# Tuning a nanobody against a DUF1918 domain

The nanobody in this study covers a loop-rich surface on a DUF1918 domain-containing protein from a Microthrixaceae bacterium, where charged side chains lie beside nonpolar ones. No binding was measured: every structure and effect described here is a computational prediction.

Target sequence: MASESAPSTFKAHQKVVAAVDLPDVPAGTRGKVMMRTGFSWIRYRVRFDNGVEVPWLDDRHLVAVGEYEAPAEEAGEPTGAGA

Starting nanobody: QVQLVESGGGLVQAGDSLRLSCAASGRTDSRHSRGWFRQALGKEREFVAVIIAVNGRTYYTDSVKGRFTISRDNAKNTVYLQMNSLKPEDTAVYYCARQPLYTSGPPSSEAAYDYWGQGTQVTVSS

Structure prediction before any mutation:
């Protein structure tokens, strides 16, 4: 039974995937945890396969490889001819 | 464009239970983590709970752990807060709030949230 506030932990060198669009990193991009830090708020620095490193990530931004689910839709915005 | 509507507040006695709902409307809110904050009269608004959209994990402030449960129904685009064993100190206006897809800082920080509901009053009498 999952705990009500189960900690999300990735280990150094663990392969991960960007769960959402991050600065210069599209959702779905694979990467590797370079550093895990923090005490009450565990956070990571990840080097993504596109060469970008992003600090201050946590389980809102990352999933394990194999757990990523692509978004069902792209942004789409019907516009009227108004102003 | 994004609306968050809380419901389920009311007046109850200590020891009672209450379930709050937060329905979202607008585009595809199920991708955004949502949580609950509360503000008692004369106090700063404080974090209560959040459910992370990406993985379903939950975070709670210490004073509600074991008593409150946050959950979601993605088909209804709704997040719930089940509040059991209510205490007078739980009396507050409870706000539903939404995070953007990316934000830095911990999920318990007010700064991590970009849209807020109007709030629902919960009053627990002793």
């Amino acid at each position: 039974m999952a705990s009500e506030s189960a900690p999300s932990t990735f280990k150094a060198h663990q392969k991960v995937v960007a769960a959402v669009d991050l600065p210069d990193v599209p959702a779905g991009t694979r990467g590797k945890v370079m550093m895990r830090t923090g005490f009450s708020w565990i956070r990571y620095r990840v080097r993504f396969d596109n060469g970008v490193e992003v600090p201050w990530l946590d389980d809102r931004h990352l999933v394990a490889v194999g757990e990523y689910e692509a978004p069902a839709e792209e942004a789409g915005e019907p516009t009227g001819a108004g102003a | 464009q994004v609306q968050l509507v809380e419901s389920g507040g009311g007046l109850v006695q200590a020891g009672d239970s209450l379930r709050l709902s937060c329905a979202a409307s607008g585009r595809t809110d199920s991708r955004h983590s949502r949580g609950w904050f509360r503000q008692a009269l004369g106090k700063e608004r404080e974090f209560v709970a959040v459910i992370i959209a990406v993985n379903g994990r939950t975070y709670y402030t210490d004073s509600v752990k074991g008593r409150f449960t946050i959950s979601r129904d993605n088909a209804k685009n709704t997040v719930y807060l089940q509040m059991n064993s209510l205490k007078p100190e739980d009396t507050a206006v409870y706000y539903c709030a939404r995070q953007p897809l990316y934000t830095s800082g911990p999920p318990s920080s007010e700064a991590a949230y970009d849209y807020w509901g109007q709030g629902t009053q919960v009053t627990v009498s002793s």

Residues are numbered sequentially along each chain, not by an antibody scheme. At the start, the binder's CDR2 meets target Asp59 and Arg60. Its CDR3 also touches Arg60 and spreads over target Val20, Leu22, Pro23, Trp41, Leu57 and His61. Each variant is built on the best design so far and compared with it.

## 1. R31G + I52E

At first look, R31G + I52E seems to hurt predicted binding. Binder Arg31 in CDR1 has no stable contact, while Ile52 in CDR2 rests against target Arg60. The variant cannot be placed reliably on the target, so neither substitution can be singled out. The starting design stays.

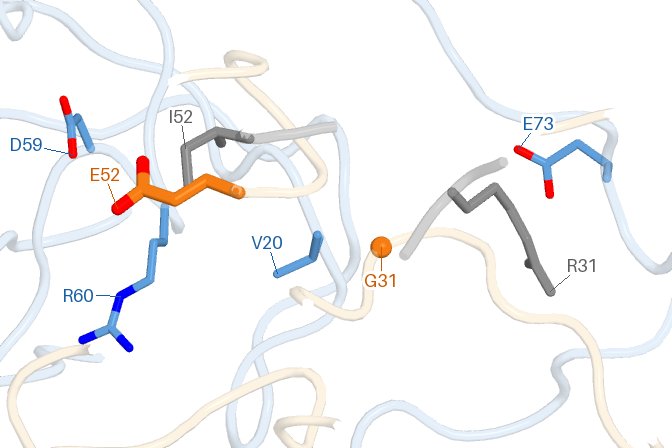
R31G + I52E near target Val20, Asp59, Arg60 and Glu73, with old side chains gray, new ones orange and target residues blue. Here and below, any dashes link polar atoms that lie close in one sampled model; the discussion ignores those that don't recur across predictions.

## 2. S33E

S33E is predicted to make the binder far superior to the best design so far. Ser33 in CDR1 has no lasting contact, but the longer glutamate reaches target Arg60. Opposite charges probably help, although no salt bridge appears. The gain comes despite losing a backbone hydrogen bond from binder Thr103 to target His61. Glu33 is carried forward.

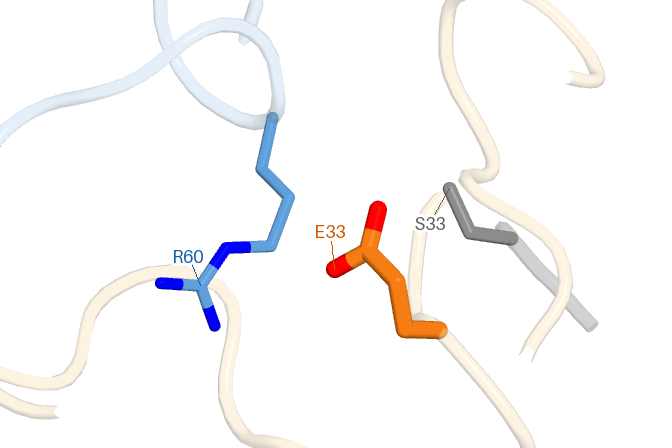
S33E beside target Arg60.

## 3. P107E

P107E greatly impairs modelled binding and is dropped. Pro107 in CDR3 lies against target Arg60; with glutamate there, no dependable pose emerges. Proline restricts the backbone, so replacing it may cost the loop its shape as well as a contact.

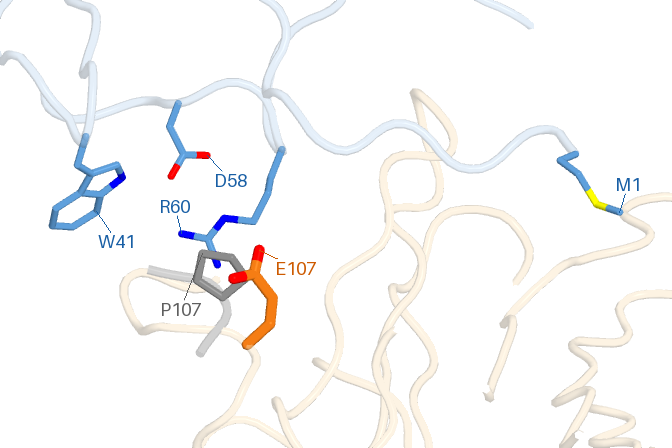
P107E with target Met1, Trp41, Asp58 and Arg60.

## 4. S108P

With S108P, the predicted interface is much worse, and serine stays. Ser108 in CDR3 has no regular target contact, yet the variant's placement becomes uncertain. Contacts do not explain this, but a third consecutive proline might strain the loop.

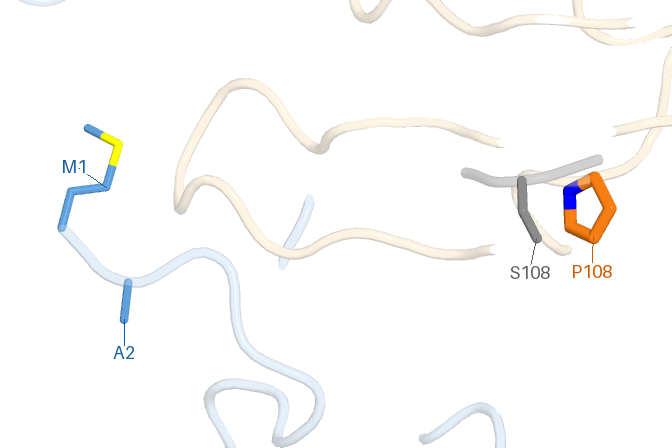
S108P near target Met1 and Ala2.

## 5. R57H

Once R57H is introduced, binding is expected to decrease. Arg57 in CDR2 forms a salt bridge with target Asp59. Histidine, shorter and mostly uncharged, loses it and only grazes target Ala2, which plausibly explains the decline. Arginine is retained.

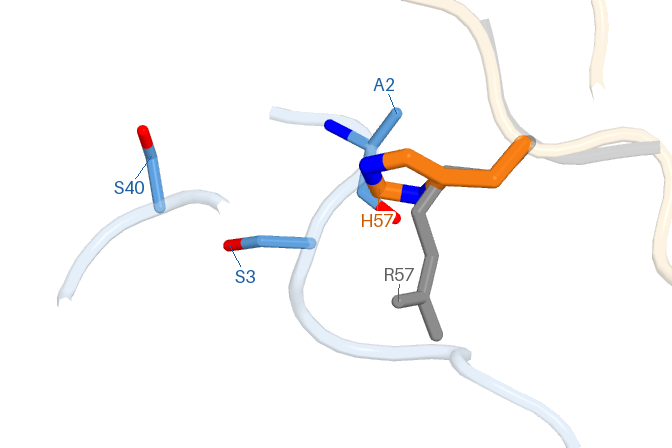
R57H with target Ala2, Ser3 and Ser40, the old binder laid onto the new pose.

## 6. Y102F

Y102F seems to weaken modelled binding. Tyr102 in CDR3 sits against target Leu22, Pro23, Val54, Leu57 and His61, and hydrogen-bonds to the backbone of target Pro55. Phenylalanine loses that bond and the Val54 contact, and binder Ser104 leaves target Trp56. The Thr103 bond to target His61 returns without making up the loss. The hydroxyl apparently anchors the ring, and tyrosine stays.

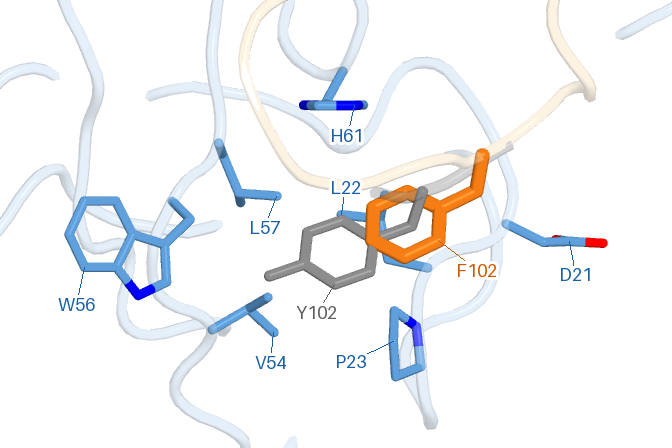
Y102F among target Leu22, Pro23, Val54, Trp56, Leu57 and His61.

## 7. L101M

L101M presumably leaves the binder inferior in predicted binding, and is set aside. Both side chains at this CDR3 position touch target Val20, so the contacts offer no clear explanation. Branched leucine may simply fit better than flexible methionine.

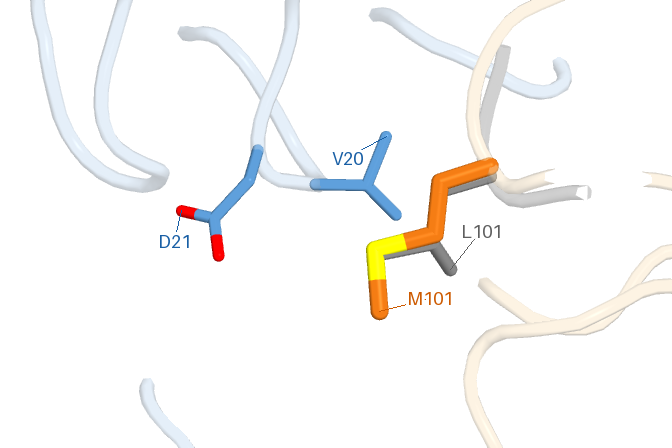
L101M beside target Val20 and Asp21.

## 8. S104F + P106L

S104F + P106L impairs computed binding. In CDR3, position 104 trades its contact with target Trp56 for a backbone hydrogen bond to target Arg43, while Leu106 touches target Trp41 as proline does. The pose shifts, bringing binder Tyr59 onto Trp41 too. The added bulk may disturb the fit, but either substitution could be responsible. Neither is kept.

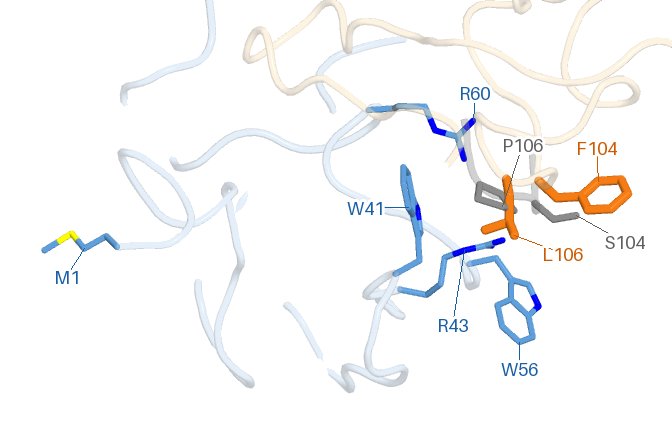
S104F + P106L with target Trp41, Arg43, Trp56 and Arg60.

## 9. R57Y + P106M

For R57Y + P106M, the modelled interface is about as good as that of the best design so far. Binder Tyr57 gives up the salt bridge to target Asp59 and lies along target Ser5, Ala6 and Pro7, while Met106 stays on target Trp41. The binder shifts: Thr103 regains its bond to target His61, but Tyr102 loses target Val54 and Pro55, and Ser104 loses target Trp56. Gains and losses may cancel, and the pair is not adopted.

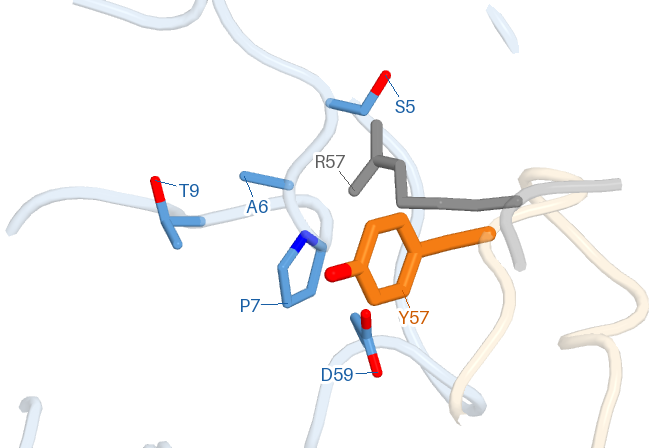
R57Y near target Ser5, Ala6, Pro7, Thr9 and Asp59.

## 10. Y59F + S108D

With Y59F + S108D, binding is expected to increase, and both are carried forward. Tyr59 in CDR2, initially hydrogen-bonded to target Asp59, only brushes it by now, and phenylalanine makes no stable contact. In CDR3, Asp108 lightly touches target Met1, where serine had no regular partner. Such small changes neither explain the gain nor show which substitution supplies it.

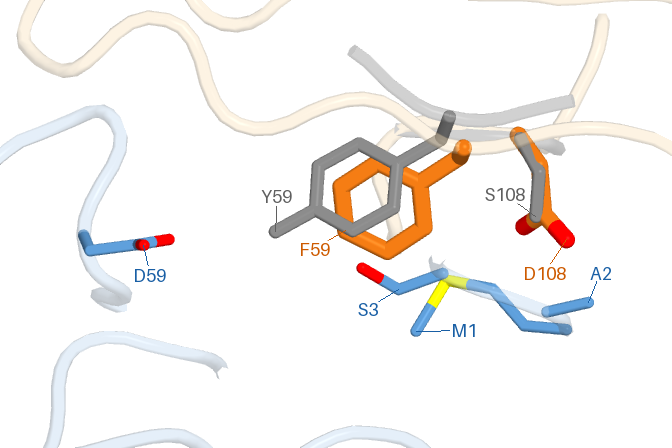
Y59F + S108D with target Met1, Ala2, Ser3 and Asp59.

## 11. I52R

I52R appears to damage predicted binding severely. Arginine at this CDR2 position touches target Asp59 as well as Arg60, but puts a positive charge beside the latter. Binder Pro107 also moves from Arg60 to target Trp41. Repulsion is a likely cause, though the earlier variant containing Glu52 also fared worse, so this site may prefer a nonpolar residue to either charge. Ile52 stays.

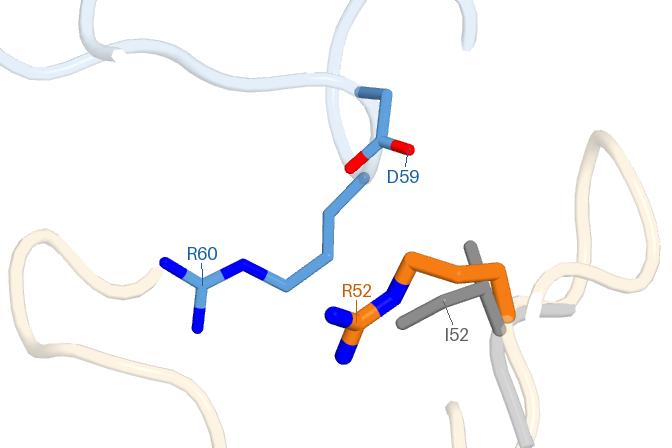
I52R beside target Asp59 and Arg60.

## 12. F59I

F59I is predicted to make the binder superior to the best design so far, and is kept. Phe59 has no lasting target contact, and isoleucine just grazes target Glu4. That hardly accounts for the improvement; a smaller, branched side chain may sit more easily beside the target's N-terminal segment.

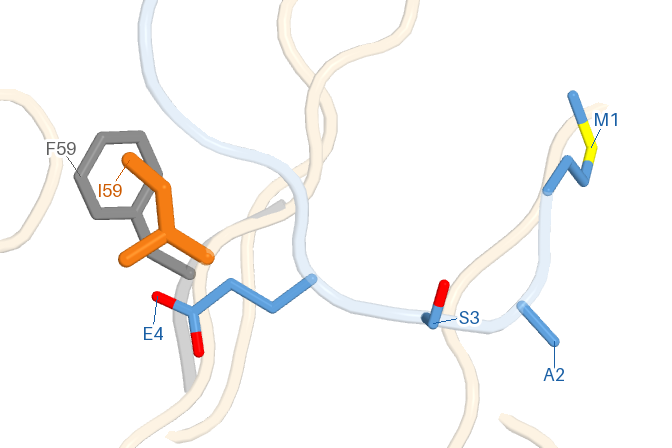
F59I near target Met1, Ala2, Ser3 and Glu4.

## 13. P107D

P107D sharply impairs modelled binding. Aspartate keeps proline's contact with target Arg60 and adds a salt bridge, but it also approaches the like-charged target Asp58. Framework Lys65 loses its salt bridge to target Glu4. Both acids tried at position 107 do badly, suggesting that repulsion or lost rigidity outweighs any attraction to Arg60. Proline remains.

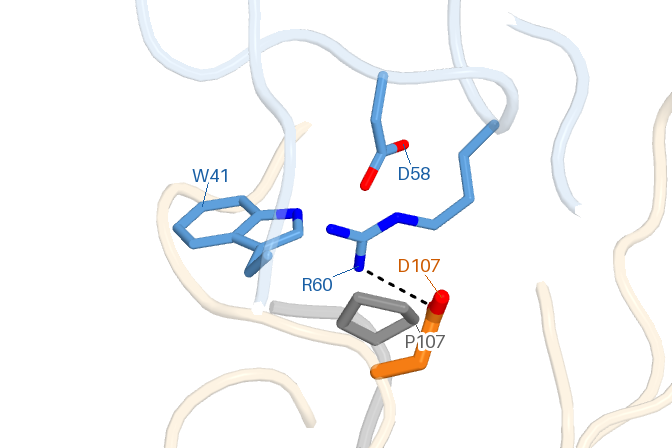
P107D among target Trp41, Asp58 and Arg60.

## 14. R57F

With R57F, the computed interface is much worse, so arginine stays. Phenylalanine still touches target Ala6 and Pro7 but loses Ser5 and the Asp59 salt bridge. Binder Arg31, which by now rests on target Val20, also loses that contact. As with histidine, the missing bridge probably matters. Tyrosine held level without it, but only alongside P106M and in a shifted pose.

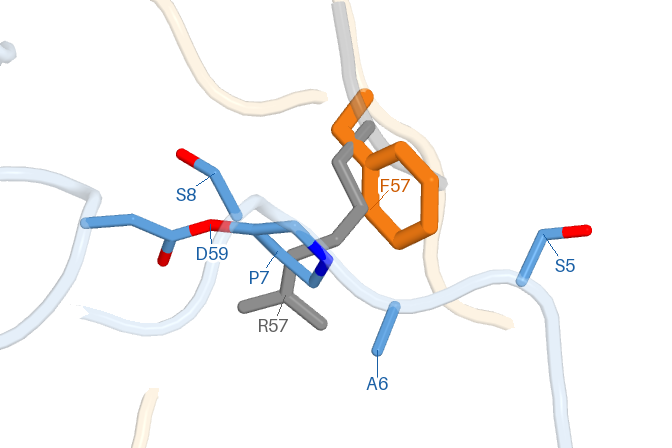
R57F with target Ser5, Ala6, Pro7, Ser8 and Asp59.

## 15. D29S

After D29S, binding is expected to stay roughly level. Neither residue at this CDR1 position holds a target contact, so the charge seems to matter little. The substitution is not adopted.

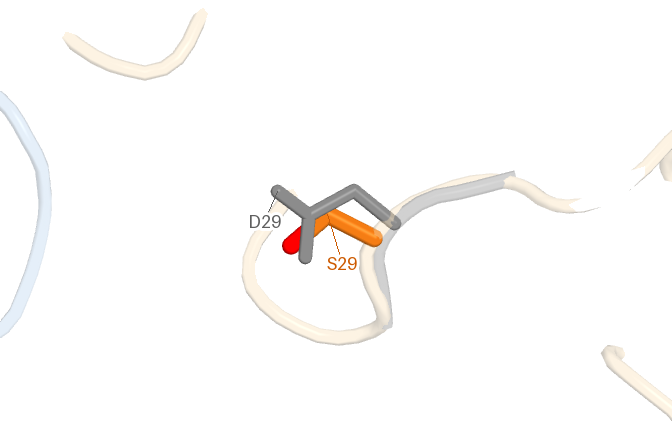
D29S, with no target residue close enough to be drawn.

## 16. S104D

S104D looks about neutral for predicted binding. Aspartate rests on target Trp56 just as serine does, suggesting that either small polar residue fits this CDR3 site. Binder Arg31 loses target Pro71, and binder Lys65 its salt bridge to target Glu4, at little apparent cost. Serine is retained.

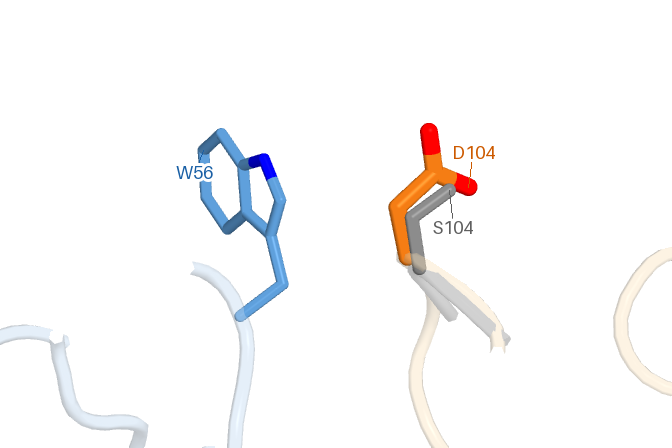
S104D beside target Trp56.

## 17. G105Y

In modelled binding, G105Y makes the binder superior to the best design so far, and it is carried forward. This CDR3 position keeps its backbone hydrogen bond to target Arg60, while binder Tyr102 loses target His61. No new contact explains the gain. Replacing flexible glycine may steady the loop in its bound shape.

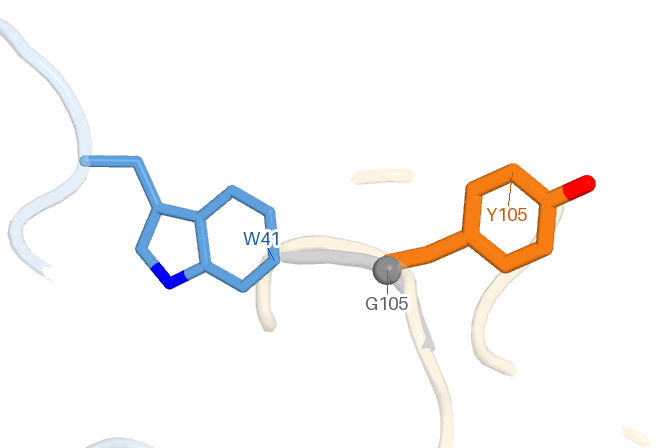
G105Y near target Trp41.

## 18. E33D

E33D scarcely moves predicted binding. The shorter aspartate still touches target Arg60, suggesting that negative charge matters more than exact length at this CDR1 site. Glutamate stays.

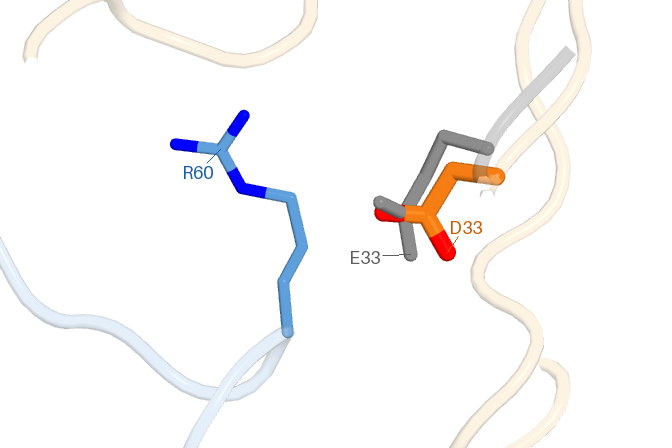
E33D beside target Arg60.

## The final design

The best design overall comes from variant 17 and carries S33E + Y59I + G105Y + S108D. It is predicted to bind far better than the starting nanobody, with a confidently modelled interface.

Final nanobody: QVQLVESGGGLVQAGDSLRLSCAASGRTDSRHERGWFRQALGKEREFVAVIIAVNGRTIYTDSVKGRFTISRDNAKNTVYLQMNSLKPEDTAVYYCARQPLYTSYPPDSEAAYDYWGQGTQVTVSS

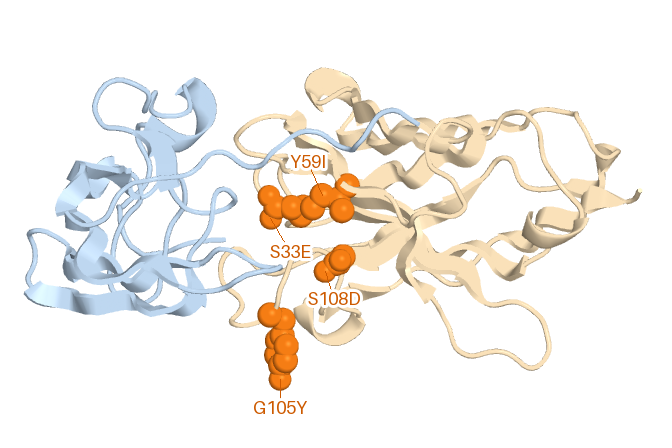
The final complex, with the target pale blue, the binder pale orange and side chains that differ from the start as orange spheres.

## What this target wants from a binder

The predictions favor a binder that surrounds target Arg60. An acid at binder position 33 gives the largest gain, joining nonpolar Ile52 and Pro107 and hydrogen bonds from Gln99 and the backbone at 105. Next door, target Asp59 is served by binder Asn55 and the positive charge of Arg57.

Along CDR3, the models favor leucine at 101 against target Val20, and tyrosine at 102, with its ring on the patch around target Leu22 and its hydroxyl available to the Pro55 backbone. A small polar residue at 104 suits target Trp56, while Pro106 covers target Trp41. Ile59 and Tyr105 help for less evident reasons, and Asp108 is supported only as part of a pair.

The predictions argue against acids at 107, proline at 108, arginine at 52, methionine at 101, phenylalanine at 102, and histidine or phenylalanine at 57. Even near Arg60, an acid is favored only in the right place: it helps at 33 and hurts at 107, close to target Asp58.